Minibinder designs against NrdI

The target is NrdI, the class Ib ribonucleoside-diphosphate reductase assembly flavoprotein from Bacilli.

Target sequence: MKIAYFSVTGQTRRFIKKLALPADEVYEIDPTGTFKEFDEPFVLITPTYEDNITEPVRDFLDTGANATYLKGIVGTGNRNFAQLFIFTARDLARDYQVPIIYAFEFNGTPKDVTNFKKAVKKLESQND

Starting binder sequence: PLFASEKDRAFFEQHVPIARELLDAIRNNIDGEREIYRRNFAWLMRVFRKRFGARADRALAALQ

Here is the predicted structure of the unmutated complex.
């Protein structure tokens, strides 16, 4: 399963590095550049910010056929926001009609790495 | 005043910590990836300039 992610200050990038995946399995959304057009299934990892900061994520999903290849969303945030925890991921999951498969805080723990990999494997088994 | 409205002030104050963190990441070459943080900072400056115009540069200079 390919992974697309957005990272503003590096927390999401640090989580990605912990996954120790080959470079061709991960794609960072460049807010200043052109967006990759996926032609195979992927999951999105997104931090939580107000819409002006996360606008590149929506622009990426609206590029080419990316929305049709998006299979799940992972949200990262801060649980101190209670009901607002991972609201960016929640809004995207609603708007693009895909499940949230995992959520974690900041750059994640070793347990988050393990649980993320389990969530992805479960998603892959459901989609062939 | 540096901002035309209270909404603009609130937007700037909400995002100052992000800008500071990016500047620190550039300065210290965090994760060995200074150029990615320069890219993200340049993008954040475009977001600020869209909202504040030329005042964005002056407002962020006050962070240093």
């Amino acid at each position: 399963m390919k992974i697309a992610y957005f990272s503003v200050t590096g927390q999401t990038r640090r989580f990605i590095k912990k996954l120790a995946l080959p470079a061709d399995e991960v794609y960072e959304i460049d807010p200043t550049g052109t967006f990759k057009e996926f032609d195979e299934p992927f999951v999105l990892i997104t931090p939580t910010y107000e819409d002006n900061i996360t606008e590149p994520v929506r622009d990426f999903l609206d590029t080419g056929a990316n929305a049709t290849y998006l299979k799940g969303i992972v949200g990262t945030g801060n649980r101190n926001f209670a009901q607002l925890f991972i609201f960016t991921a929640r809004d995207l999951a609603r708007d693009y009609q895909v499940p949230i498969i995992y959520a974690f805080e900041f750059n994640g723990t070793p347990k988050d790495v393990t649980n993320f990999k389990k969530a992805v494997k479960k998603l892959e088994s459901q989609n062939d | 005043p540096l901002f035309a409205s209270e909404k603009d002030r609130a937007f700037f104050e909400q995002h100052v910590p992000i800008a500071r963190e990016l500047l620190d990441a550039i300065r210290n070459n965090i994760d060995g990836e200074r150029e990615i943080y320069r890219r993200n900072f340049a993008w954040l400056m475009r977001v600020f300039r869209k909202r504040f115009g030329a005042r964005a540069d002056r407002a962020l200079a006050a962070l240093q």

All structures and effects described here come from computation, not from experiment.

1. What does R39Q, in the binder's second helix, do to the starting design? Predicted binding is reduced. R39 forms salt bridges with target E28 and D30 and lies against target T32. Neutral glutamine cannot supply that charge pairing, a likely reason for the loss, though the mutant cannot be placed reliably on the target. R39 stays.

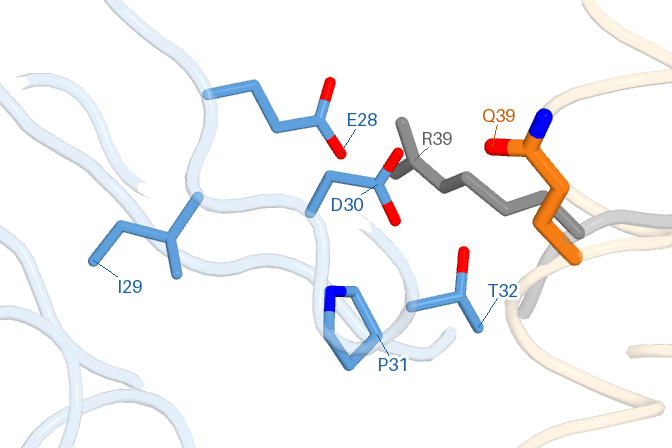
R39Q near target E28, D30 and T32, with the old side chain in gray, the new one in orange and target residues in blue. Only one of the repeated predictions is pictured each time, with dashes for its possible hydrogen bonds; only those that persist from model to model count as bonds in the text.

2. How does R39T fare at the same position? It is also expected to hurt, and is set aside. The modelled complex is again uncertain, but threonine is short and uncharged, so both results suggest that this acidic patch of the target prefers a long, positive side chain.

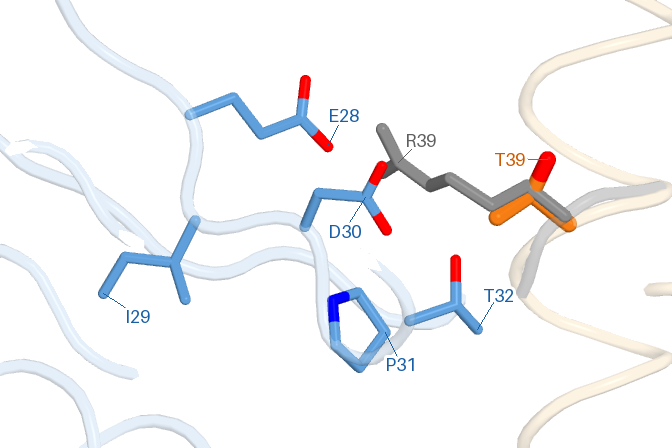
R39T beside target E28, D30 and T32.

3. What follows from P17G in the first helix? Predicted binding is greatly improved. Neither residue makes a consistent target contact, but binder F11 now meets target E50, and binder Q14 rests on target Y49 and hydrogen-bonds to the E50 backbone. Proline distorts helices, so removing it may let this one settle against the target. This becomes the best design so far.

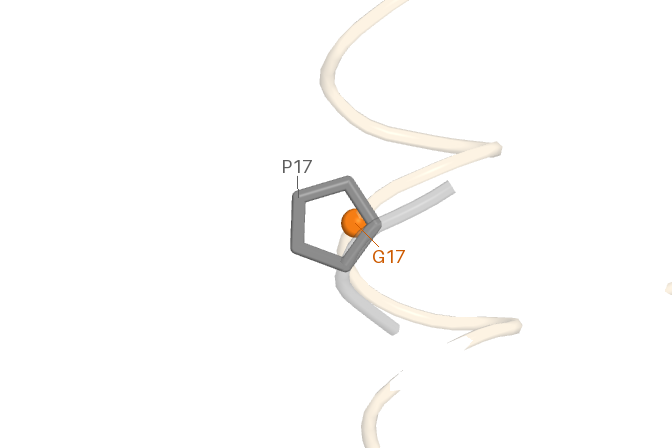
P17G, with no target residue near enough to be drawn.

4. What is the effect of E33L in the second helix? It is predicted to destabilize the complex severely. E33 forms salt bridges with R13 and K17 on a target helix. The mutant's placement is unreliable, but leucine presumably leaves those positive charges without their partner. E33 is kept.

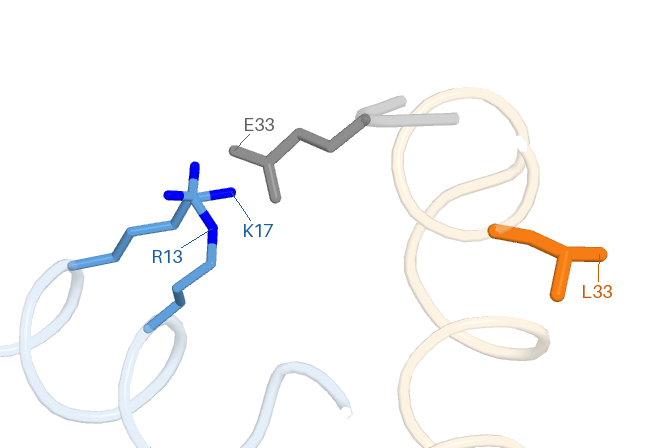
E33L near target R13 and K17, with the variant overlaid on the earlier design's pose.

5. What happens when E33I and R39A are combined? The pair is predicted to be very harmful and is not kept. It removes the side chains that pair with target R13 and K17 and with target E28 and D30. Lost charge pairing would fit the earlier results, but there is no trustworthy model of this complex, and the two effects cannot be separated.

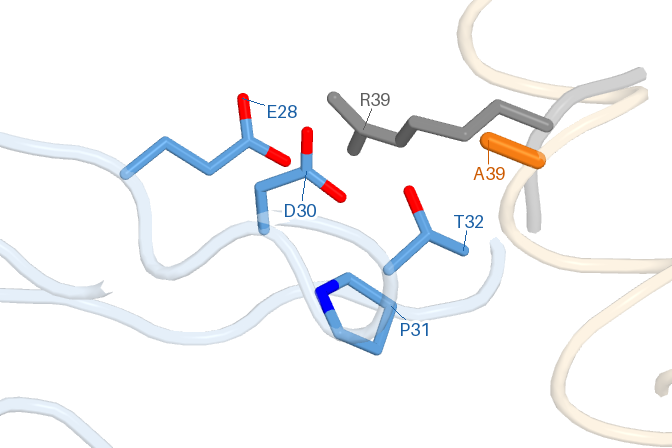
R39A near target E28, D30 and T32, with the variant overlaid on the earlier design's pose.

6. How does I36R, in the second helix, compare with the best design so far? It is expected to help greatly. I36 only grazes target R13 and E28, whereas arginine forms a salt bridge with E28, apparently outweighing its closeness to the positive R13. Binder Y37 gains a hydrogen bond to target R13, and binder Q14 one to the target T48 backbone, while the salt bridges from binder E33 to target K17 and binder R39 to target E28 disappear. I36R is carried forward.

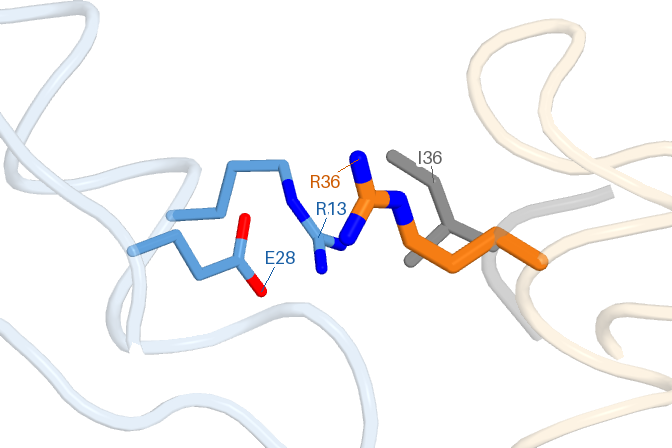
I36R with target R13 and E28.

7. What does the neighboring mutation Y37Q do? Predicted binding is sharply reduced. Y37 covers the target loop at T9 and G10 and hydrogen-bonds to target R13, while glutamine holds no lasting contact. The tyrosine probably matters for both its flat ring and its reach, and it stays.

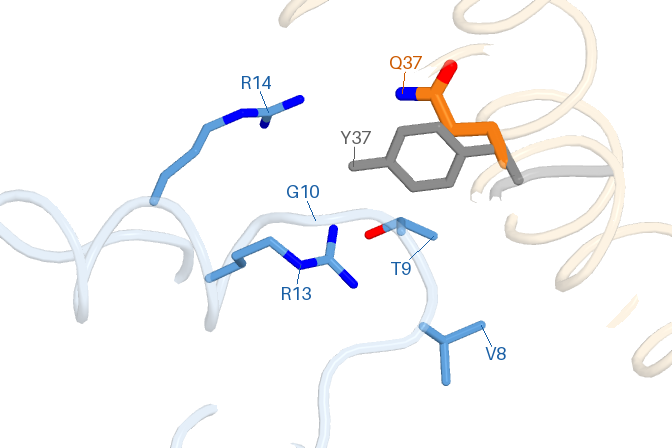
Y37Q near target T9, G10 and R13.

8. Does F11Y, in the first helix, make a difference? Predicted binding is essentially unchanged. Both rings lie against target E50 and F87, so the added hydroxyl seems to be tolerated without contributing much. The best design so far retains F11.

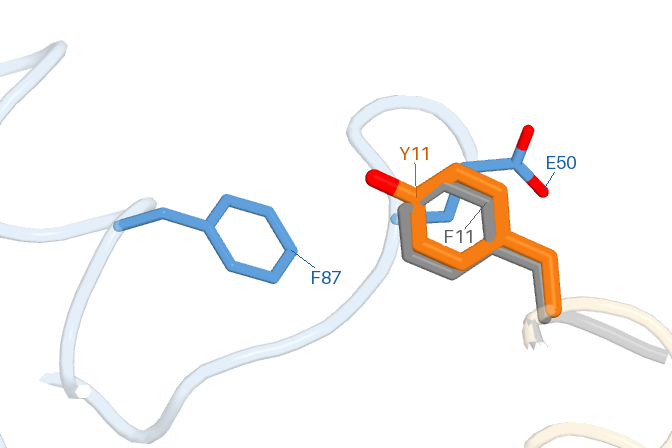
F11Y beside target E50 and F87.

9. What comes of pairing F11H with I18W? Together they are expected to hurt, and neither is kept. Histidine loses target F87 and only brushes target E50. Tryptophan keeps I18's contact with target Y49 and adds target T9 and I53, but binder Q14 loses its backbone hydrogen bonds and its contact with Y49. The larger ring may displace Q14, though either mutation could be responsible.

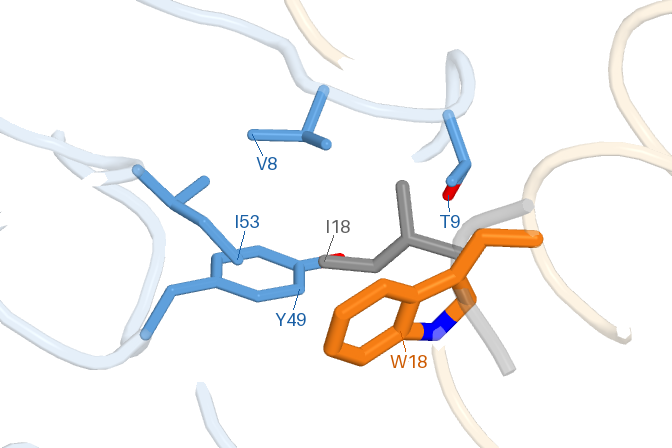
I18W among target V8, T9, Y49 and I53.

10. How does the complex respond to H15M in the first helix? The mutation is predicted to destabilize it strongly. H15 touches target E50 and I53 and hydrogen-bonds to target N52, whereas methionine keeps only the I53 contact. This partly polar site seems to suit a ring that can also hydrogen-bond, and H15 remains.

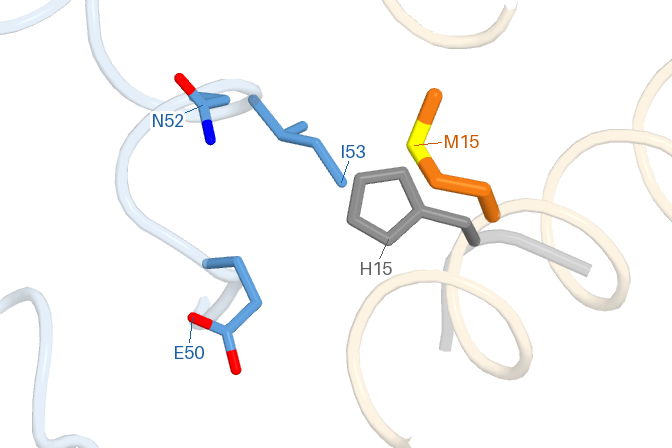
H15M near target E50, N52 and I53.

11. What about L22T, farther along that helix? It is predicted to be very harmful. L22 sits against V8 and T9 in a target loop, while threonine makes only a faint contact with T9. The shorter, more polar side chain probably leaves this patch poorly covered. L22 is retained.

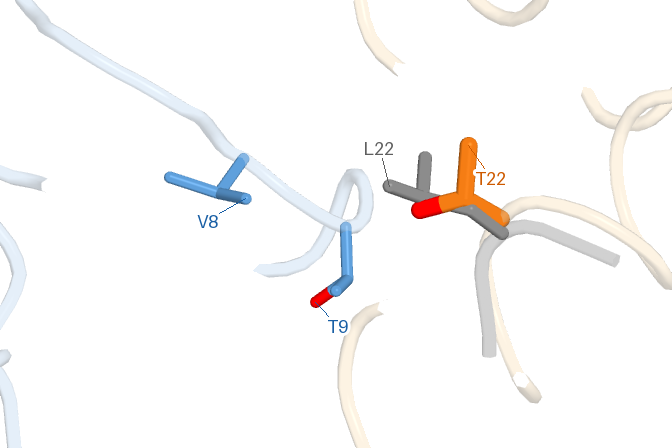
L22T beside target V8 and T9.

12. What does L44Y bring to the second helix? Predicted binding is much reduced, so L44 stays. Both side chains touch target I53, and that contact does not explain the result. Binder H15 shifts its hydrogen bond from target N52 to E50, which may mean that the bulkier tyrosine disturbs its surroundings.

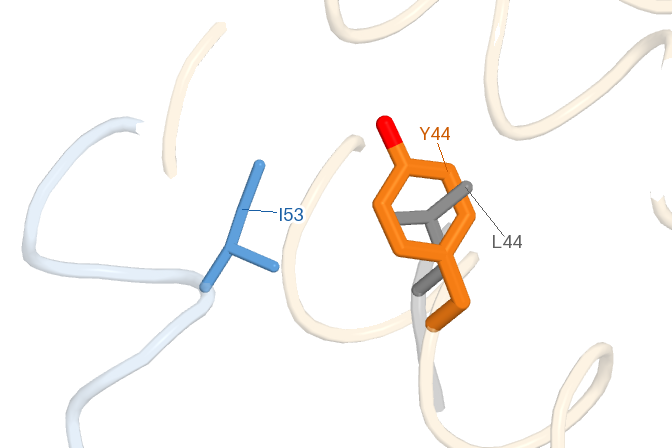
L44Y next to target I53.

13. How does a design with Q14V in the first helix fare? The mutation is expected to hurt badly. Q14 hydrogen-bonds to the backbone of target T48 and E50 and lies along target Y49. Valine scarcely reaches Y49 and its side chain cannot form such bonds, which likely accounts for the loss. Q14 is kept.

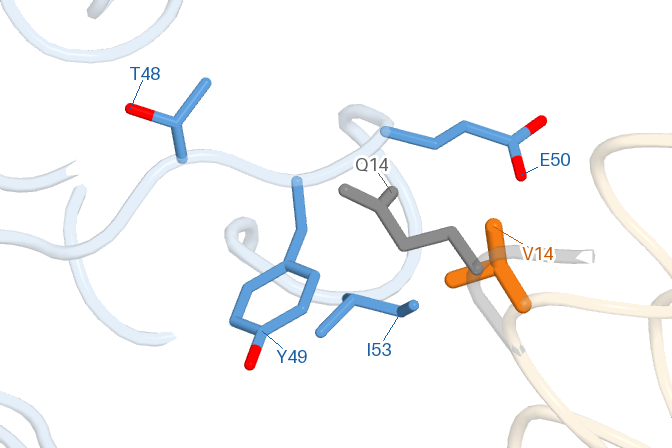
Q14V near target T48, Y49 and E50.

14. What results from H15T together with V47Y? Predicted binding is greatly reduced, and both are dropped. Threonine gives up histidine's contacts with target E50 and N52 and only skims target I53. In the second helix, tyrosine keeps valine's contacts with target N52 and I53 and adds a hydrogen bond to E50. Losing H15 is a plausible cause, given H15M, but V47Y is not tested alone.

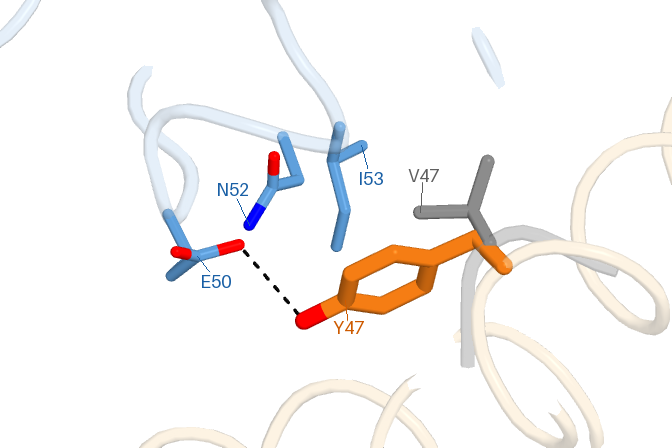
V47Y with target E50, N52 and I53.

15. What do F11D and N40Y do in combination? They are predicted to stabilize the complex, and both are carried forward. N40 hydrogen-bonds to the backbone of target V8, whereas tyrosine spreads over target V8, D30 and P31 and hydrogen-bonds to target E28. Aspartate loses target F87 and puts a negative charge beside target E50. The tyrosine's broader contact may outweigh that repulsion, but neither mutation is isolated.

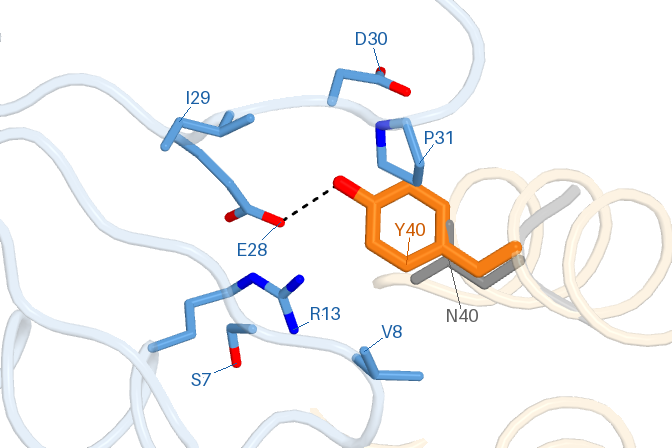
N40Y among target V8, E28, D30 and P31.

16. What is the effect of W43M in the second helix? It is predicted to be harmful. W43 spans a largely nonpolar surface formed by target F6, V8, P31, T32, I53 and P56. Methionine reaches only P31 and T32, so being hydrophobic seems insufficient without the ring's breadth. W43 stays.

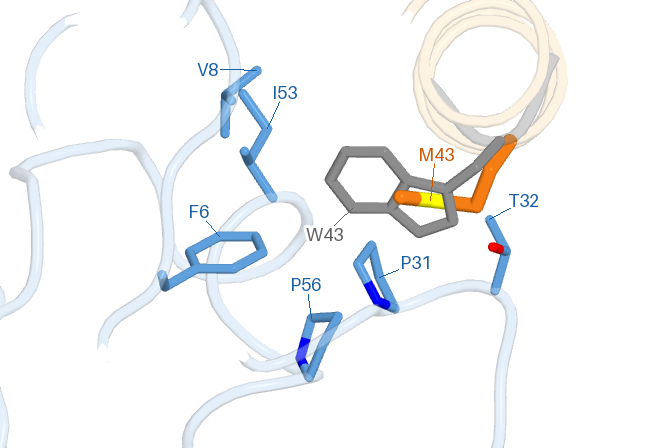
W43M with target F6, V8, P31, T32, I53 and P56.

The best design overall is design 15, which carries F11D, P17G, I36R and N40Y. Its modelled interface is confident, and its predicted binding is greatly improved over the start.

Final binder sequence: PLFASEKDRADFEQHVGIARELLDAIRNNIDGERERYRRYFAWLMRVFRKRFGARADRALAALQ

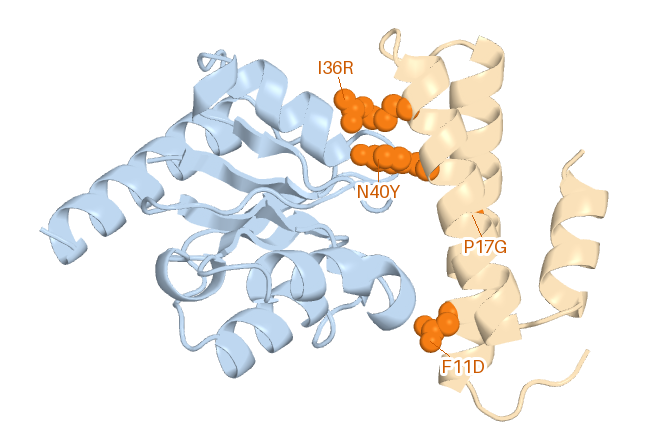
The whole final complex, with the target in pale blue, the binder in pale orange and the side chains that differ from the start as orange spheres.

Against NrdI, the predictions favor a binder that combines broad nonpolar contact with well-placed polar groups. In the first helix, they favor Q14 for bonding to the target backbone, H15 beside target E50 and I53, and a hydrophobic L22 over target V8 and T9. Glycine is preferred to proline at position 17, while position 11 accepts either phenylalanine or tyrosine, and the value of its aspartate is unresolved.

In the second helix, the predictions favor large aromatics at Y37 and W43, and probably Y40, along with arginines at 36 and 39 facing target E28 and D30. They also prefer glutamate to leucine at 33, at least before R36 is introduced. They argue against neutralizing these charges, shrinking the side chains at 14, 22, 37 or 43, and enlarging L44 to tyrosine.